The target is a GAF domain-containing protein from Bacillaceae.

Target sequence: MNIDILTNLNLRTSSDFSAIAIVDPIHHQIRWRDAVGSINQRYKGMRKMYGSGIIGAVVRHGRLIVIDESVSDAEEKRLQSPIMLAENLYSAIATTIVVNQEAIGGLLVGSRSKRTYLSEDIEYVLEKAKELGLLIENENKSRN

Starting minibinder sequence: MKETLKEALEDFFRLALAIREKAGPEADVDAWYWVDEEKGEAAFGARLPGQKWKHYFIANSGDSVEEVRAELREILAAQ

Co-folded model of the target and the binder:
């Protein structure tokens, strides 16, 4: 389910990596749950302070973030993103995943090349983030 | 007996969280880590009060673990 959506994200946006992060404010962290295209397994053992970084920023402000060749401080932002460093990403799109009007995490899609994402790439990522939110909502209802 | 890499990095993260709490939100403290237990490798990144981002890479030597921990404890005590 999630893996199929992540695989399609990579194909449709010509990206190398996609992943889902979940926020855990009780334990002051953000953790990566699922990924496609990982070149290592570092995302599985990764921990990040809640409320900061690329996923923290999208969750806190409710807006999409793009880091690519269209952004003048892309390298500075990249150095502040452990997932981009660990997966050797030079371009990325990140947005929130919302369940029941609450941001529960984020979706990241990224490329190992320096590129510029197109408007249609961004729109596809937003569409799939919405689908992931609905899918997670339905899974929660089915389990309980 | 012997501390694992994950335990060491969890301690770094705990110390960074304590620094963040004492320094307050204006200090803009941040931190992350990853651990690869199979390869015996880890990285720790932090932006501590009054500092730019610092990155540490830790392999199975173990020597840098104690230096990082001591640095974090000194910073925490200074808050």
């Amino acid at each position: 389910m999630n893996i199929d959506i992540l695989t399609n994200l990579n194909l449709r946006t010509s990206s190398d990596f996609s992943a889902i992060a979940i926020v855990d404010p009780i334990h002051h962290q953000i953790r990566w749950r699922d990924a496609v295209g990982s070149i290592n397994q570092r995302y599985k053992g990764m921990r990040k302070m809640y409320g900061s970084g690329i996923i923290g920023a999208v969750v806190r402000h409710g807006r999409l973030i793009v880091i690519d060749e269209s952004v003048s401080d892309a390298e500075e932002k990249r150095l502040q993103s452990p997932i981009m460093l660990a997966e050797n990403l030079y371009s990325a799109i990140a947005t929130t995943i919302v369940v029941n009007q609450e941001a529960i995490g984020g979706l990241l899609v990224g490329s190992r090349s320096k590129r510029t994402y197109l408007s249609e790439d961004i729109e596809y990522v937003l569409e799939k983030a919405k689908e992931l939110g609905l899918l997670i909502e339905n899974e929660n209802k089915s389990r309980n | 007996m012997k501390e694992t890499l994950k335990e060491a990095l969890e301690d770094f993260f705990r110390l960074a969280l304590a620094i963040r709490e004492k320094a307050g939100p204006e200090a803009d403290v941040d931190a992350w880590y990853w651990v690869d237990e199979e390869k015996g490798e880890a990285a720790f990144g932090a932006r501590l009060p009054g500092q730019k981002w610092k990155h540490y890479f830790i392999a199975n030597s173990g020597d840098s673990v104690e230096e990082v921990r001591a640095e974090l404890r000194e910073i925490l005590a200074a808050q």

All structures and effects on binding described here are computed predictions, and none has been measured.

The first mutant, F13M, gives a predicted loss in binding relative to the starting design. Phe13, in the binder's first helix, lies against Arg47, Lys48 and Met49 of the target, whereas methionine reaches only Met49. Binder Arg20 also loses its packing against Met49. A broad aromatic ring probably covers the aliphatic parts of this stretch better than a narrow, flexible chain. The starting sequence remains the working design.

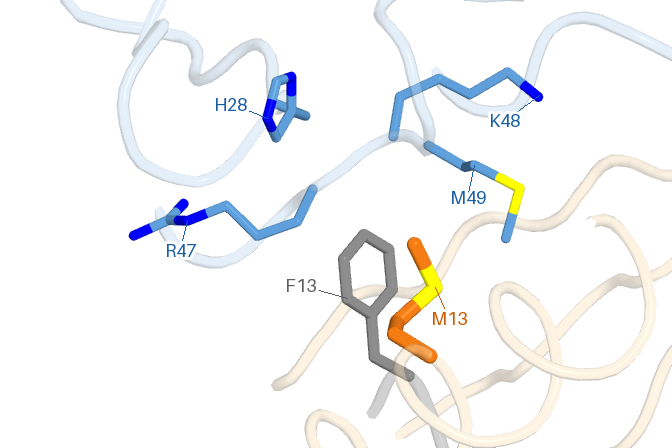
F13M beside target His28, Arg47, Lys48 and Met49, with the old side chain in gray, the new one in orange and target residues in blue. These views use one predicted model apiece and draw its polar contacts as dashes; the discussion ignores those that don't recur across predictions.

With E10W/F13Y, the predicted loss is large. Binder Glu10 forms salt bridges with target Arg31 and Arg47, which a neutral tryptophan cannot do, and tyrosine adds a hydroxyl to the ring at position 13. The mutant cannot be placed reliably on the target, so its contacts are unknown and neither mutation can be singled out.

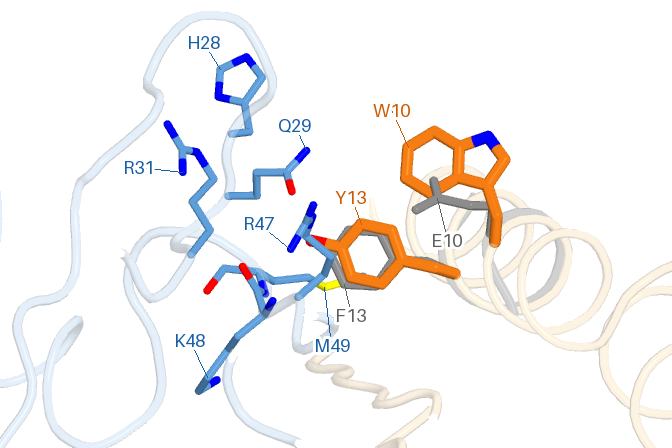
E10W/F13Y with target residues including Arg31, Arg47, Lys48 and Met49.

D30S/E41M leads to a large predicted loss. In the working design, Asp30 pairs with target Lys48 and hydrogen-bonds to target Ser52, while Glu41 pairs with target Arg42. The mutant lacks both carboxylates, and its binding mode is uncertain. A poorer charge match to this basic surface is a plausible cause.

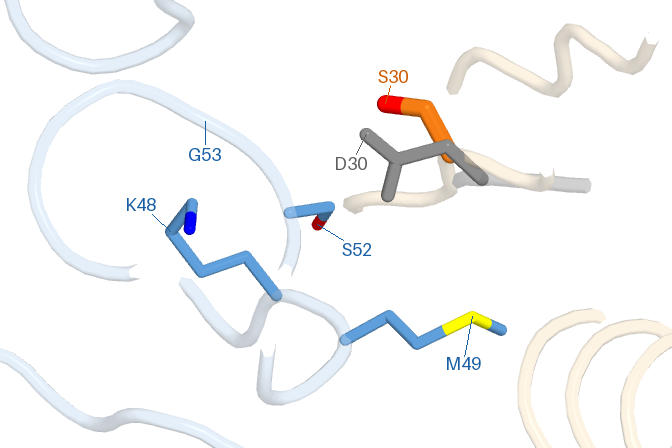
D30S near target Lys48, Met49, Ser52 and Gly53.

The mutation F13G produces a predicted loss. Glycine keeps none of the ring's contacts with target Arg47, Lys48 and Met49, and the salt bridge from binder Glu10 to Arg47 also disappears. Together with F13M, this suggests that the site favors a large, flat side chain.

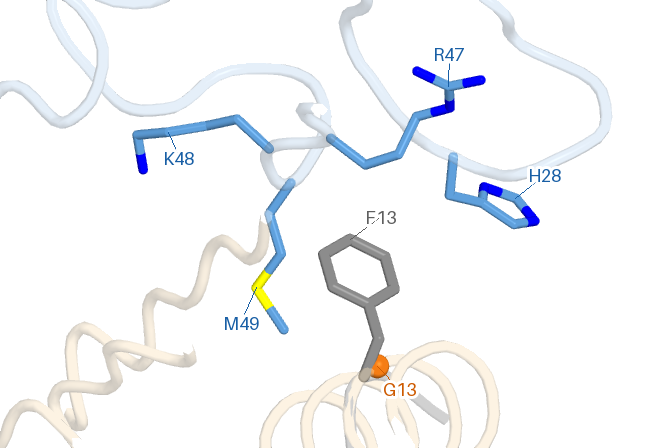
F13G opposite target His28, Arg47, Lys48 and Met49.

E26D leaves predicted binding essentially unchanged. The mutation shortens an acidic side chain in a binder loop, where neither glutamate nor aspartate makes a lasting contact with the target. It is not carried forward.

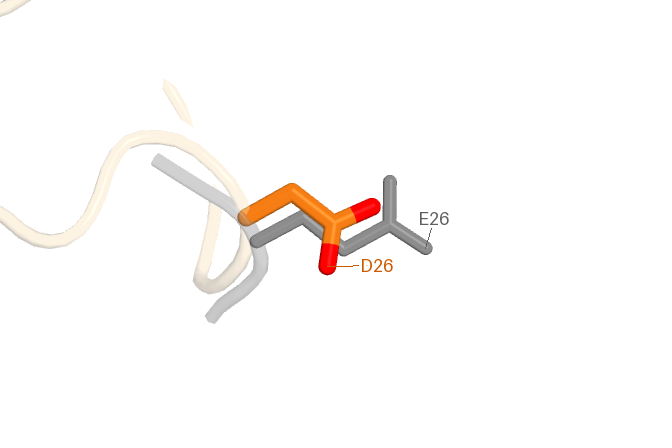
E26D, with no target residue near enough to be drawn.

For A27S, the result is a predicted gain. Neither alanine nor serine at this loop position engages the target consistently, so the contacts do not explain the result. The hydroxyl might influence the shape of the loop, but this is conjecture. The mutant becomes the working design.

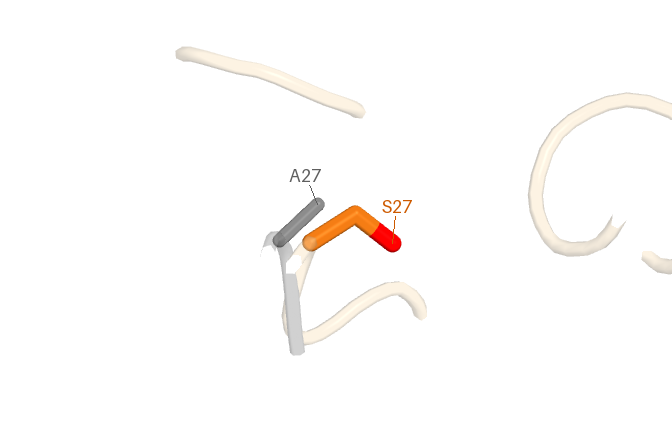
A27S, with no target residue within drawing range.

Adding L17N/W53Y yields a predicted gain, and both mutations are kept. In the binder's first helix, Leu17 rests against target His28 and Met49, whereas Asn17 retains only Met49. In a binder loop, the packing of Trp53 against target Gln80 gives way to a glancing contact between Tyr53 and target Ser52. Elsewhere, binder Phe13 now reaches target Gln29, and binder Glu41 regains the salt bridge to target Arg42 seen in the starting design. Since both mutated sites give up contact, the benefit may come from a change in how the binder sits as a whole.

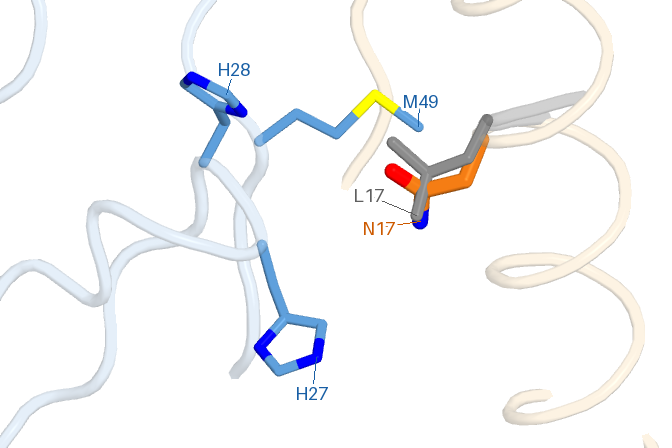
L17N alongside target His27, His28 and Met49.

E41A causes a large predicted loss. Glu41, on the binder's second strand, forms the salt bridge with target Arg42, and alanine makes no persistent contact in its place. New packing between binder Asp30 and target Ser52 does not compensate. As a single mutation, this is direct support for Glu41, most likely because of its charge pairing.

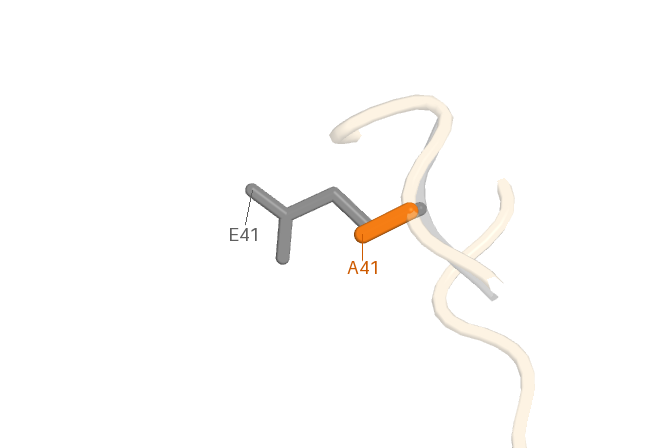
E41A, with the previous binder superimposed on the mutant's pose and no target residue near enough to be drawn.

The pair V29I/H55Y brings a predicted gain and enters the working design. Binder loop residue 29 remains peripheral, grazing target Met49 and Tyr50 as valine and only Met49 as isoleucine. On the binder's third strand, the hydrogen bond from His55 to the backbone of target Leu79 is replaced by packing of Tyr55 against target Leu85. Binder Trp32 now bonds to that backbone and also meets Leu85, while binder Tyr53 settles against Leu79. The aromatic rings appear to cover these two leucines more fully, although the gain cannot be assigned to either mutation alone.

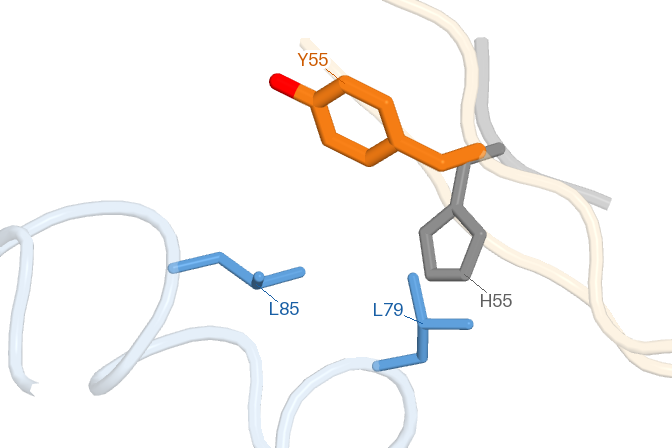
H55Y next to target Leu79 and Leu85.

A large predicted loss follows N17G/I29K. In the working design, Asn17 lies against target Met49 and Ile29 brushes it, but no dependable arrangement emerges for the mutant. Glycine removes a side chain and tends to destabilize helices, while lysine brings a charge near the methionine. Either could contribute.

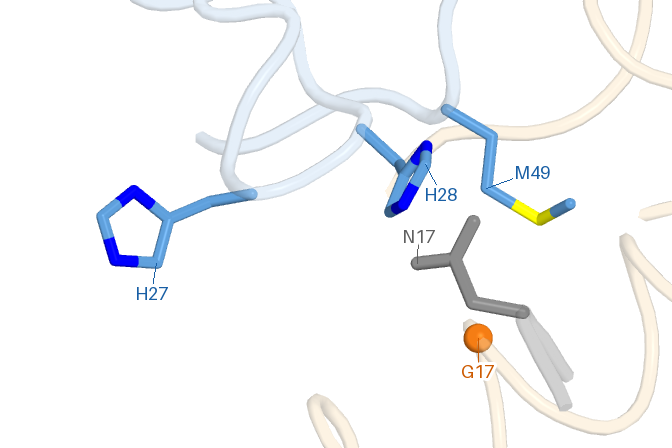
N17G with target His27, His28 and Met49, the mutant superimposed on the working design's pose.

Y33I results in a large predicted loss. Tyr33, on the binder's first strand, meets target Arg47 through both a backbone-to-backbone hydrogen bond and packing. With isoleucine, the binder's position on the target becomes uncertain. Isoleucine suits strands and has the same backbone groups, so the likely deficit is the aromatic ring, whose flat face is a good partner for arginine.

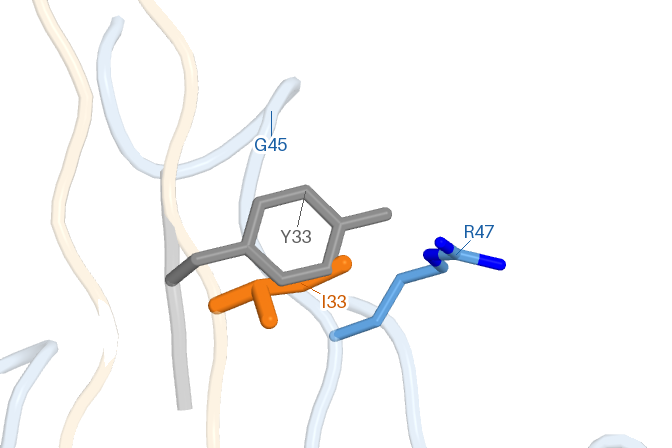
Y33I facing target Gly45 and Arg47.

The mutant A31L/R47E shows a large predicted loss. Binder Ala31 pairs its backbone with that of target Met49 and fits closely against that residue. The binder's own Arg47, on its second strand, only skims target Glu76 and Gln80. Leucine may crowd the paired strands, and the new glutamate may repel Glu76, but the mutant complex is too uncertain to check either idea.

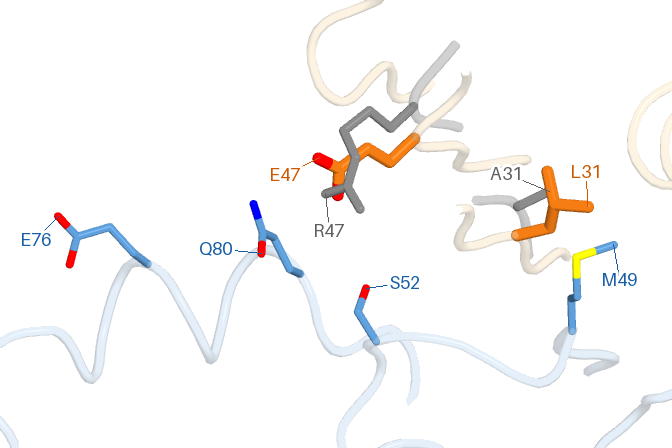
A31L/R47E with target Met49, Ser52, Glu76 and Gln80.

For D30K/Y53H, a large loss is predicted. The first mutation reverses the charge of the binder residue that engages target Lys48 and Ser52. The second puts a smaller, more polar ring where Tyr53 covers target Leu79 and Gln80. No reliable binding mode is found. Repulsion from Lys48 would be consistent with D30S/E41M, although neither mutant changes Asp30 alone.

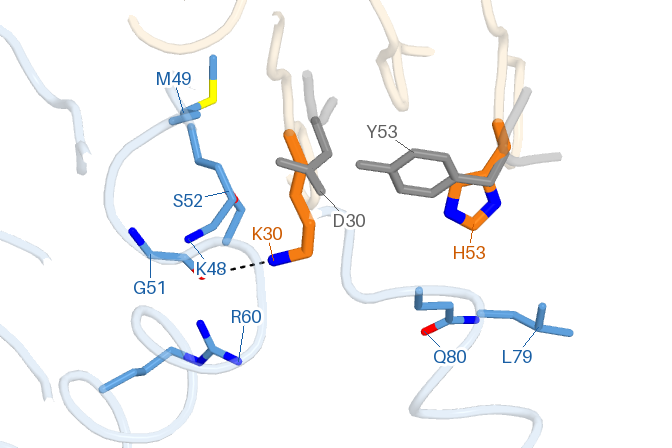
D30K/Y53H among target residues including Lys48, Ser52, Leu79 and Gln80.

Y33E/D36L incurs a large predicted loss. Both positions lie on the binder's first strand, where Tyr33 contacts target Arg47 and Asp36 has no regular target partner. The mutant cannot be positioned with confidence. Glutamate could in principle pair with the arginine, but this result and Y33I together suggest that the ring matters more, with the caveat that D36L may carry its own cost.

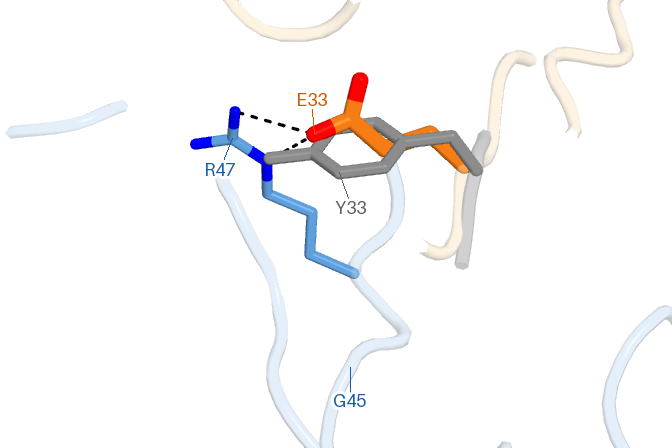
Y33E beside target Gly45 and Arg47.

W32F/V35A gives a large predicted loss. Like Trp32, binder Phe32 lies against target Lys48 and Pro82, but it misses Leu85 and has no indole NH to donate to the Leu79 backbone. Binder Tyr53 also loses contact with Leu79. Further along the strand, the backbone hydrogen bond between binder Val35 and target Gly45 fades to a marginal contact, perhaps because alanine favors strands less than valine does. Both mutations may therefore contribute.

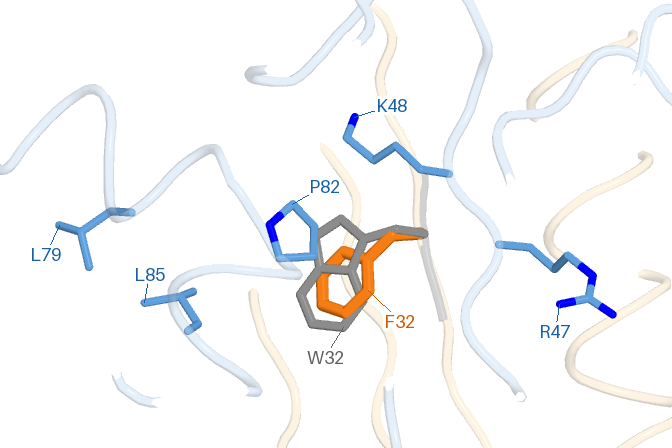
W32F amid target Arg47, Lys48, Leu79, Pro82 and Leu85.

Introducing A16I/N17H leads to a large predicted loss. These neighbors in the binder's first helix both face target Met49, Ala16 touching it lightly and Asn17 more fully. Two larger side chains may be hard to accommodate there, though the mutant's placement is too doubtful to show this. Bulk at position 17 alone is an unlikely explanation, since leucine fits there in the starting design.

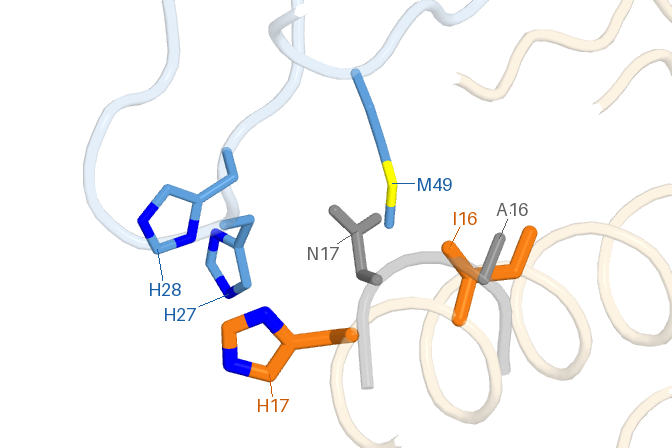
A16I/N17H near target His27, His28 and Met49.

F13Y/F57K produces a predicted loss. Binder Tyr13 preserves the packing against target Arg47, Lys48 and Met49, exchanges packing with Gln29 for a hydrogen bond, and bonds to the backbones of Lys48 and Met49. Binder Tyr55 also gains contact with target Leu79. On the binder's third strand, Lys57 loses the faint contact that Phe57 makes with target Arg42. These contacts do not readily explain the loss. The new hydrogen bonds may not repay the cost of removing water from the hydroxyl, or lysine may be unfavorable near Arg42.

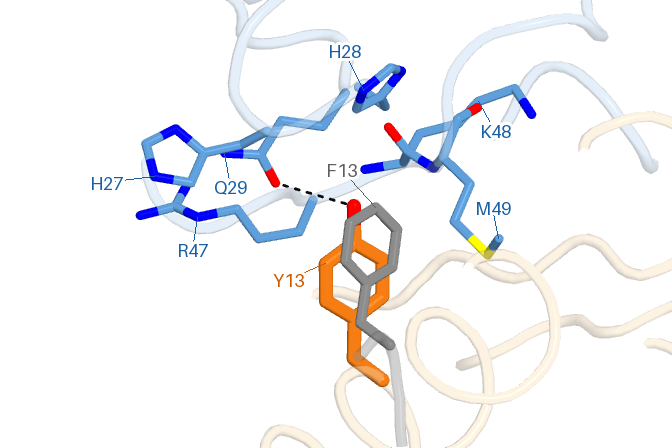
F13Y with target residues including Gln29, Arg47, Lys48 and Met49.

The best design overall is thus the working design established by V29I/H55Y. It carries L17N/A27S/V29I/W53Y/H55Y and shows a large predicted gain over the start, with a confidently modeled interface.

Final sequence: MKETLKEALEDFFRLANAIREKAGPESDIDAWYWVDEEKGEAAFGARLPGQKYKYYFIANSGDSVEEVRAELREILAAQ

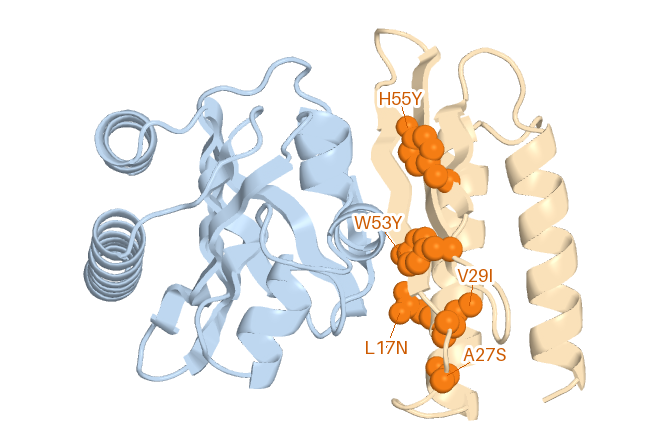
The final complex, with the target in pale blue, the binder in pale orange and side chains that differ from the start as orange spheres.

For this target, the predictions favor a binder strand that pairs through the backbones of Ala31, Tyr33 and Val35 with target Met49, Arg47 and Gly45, respectively. They favor an aromatic ring at position 33 and, on the weaker evidence of double mutants, a small residue at 31, tryptophan at 32 and a strand-forming residue at 35. Acidic residues flank this pairing: binder Glu41 meets target Arg42, the best-supported charge pair, and binder Asp30 meets target Lys48.

Around the strand, the favored design covers the target with aromatic side chains. Binder Phe13 spans target Gln29 and Arg47 to Met49, while binder Trp32, Tyr53 and Tyr55 share the patch formed by target Leu79, Pro82 and Leu85. Binder Arg20 and Trp34 also sit in the interface, but their requirements are untested. The predictions argue against neutralizing or reversing the two acidic residues, removing the rings at binder positions 13 and 33 and, more tentatively, crowding target Met49. Additional hydrogen bonds do not by themselves ensure a predicted gain.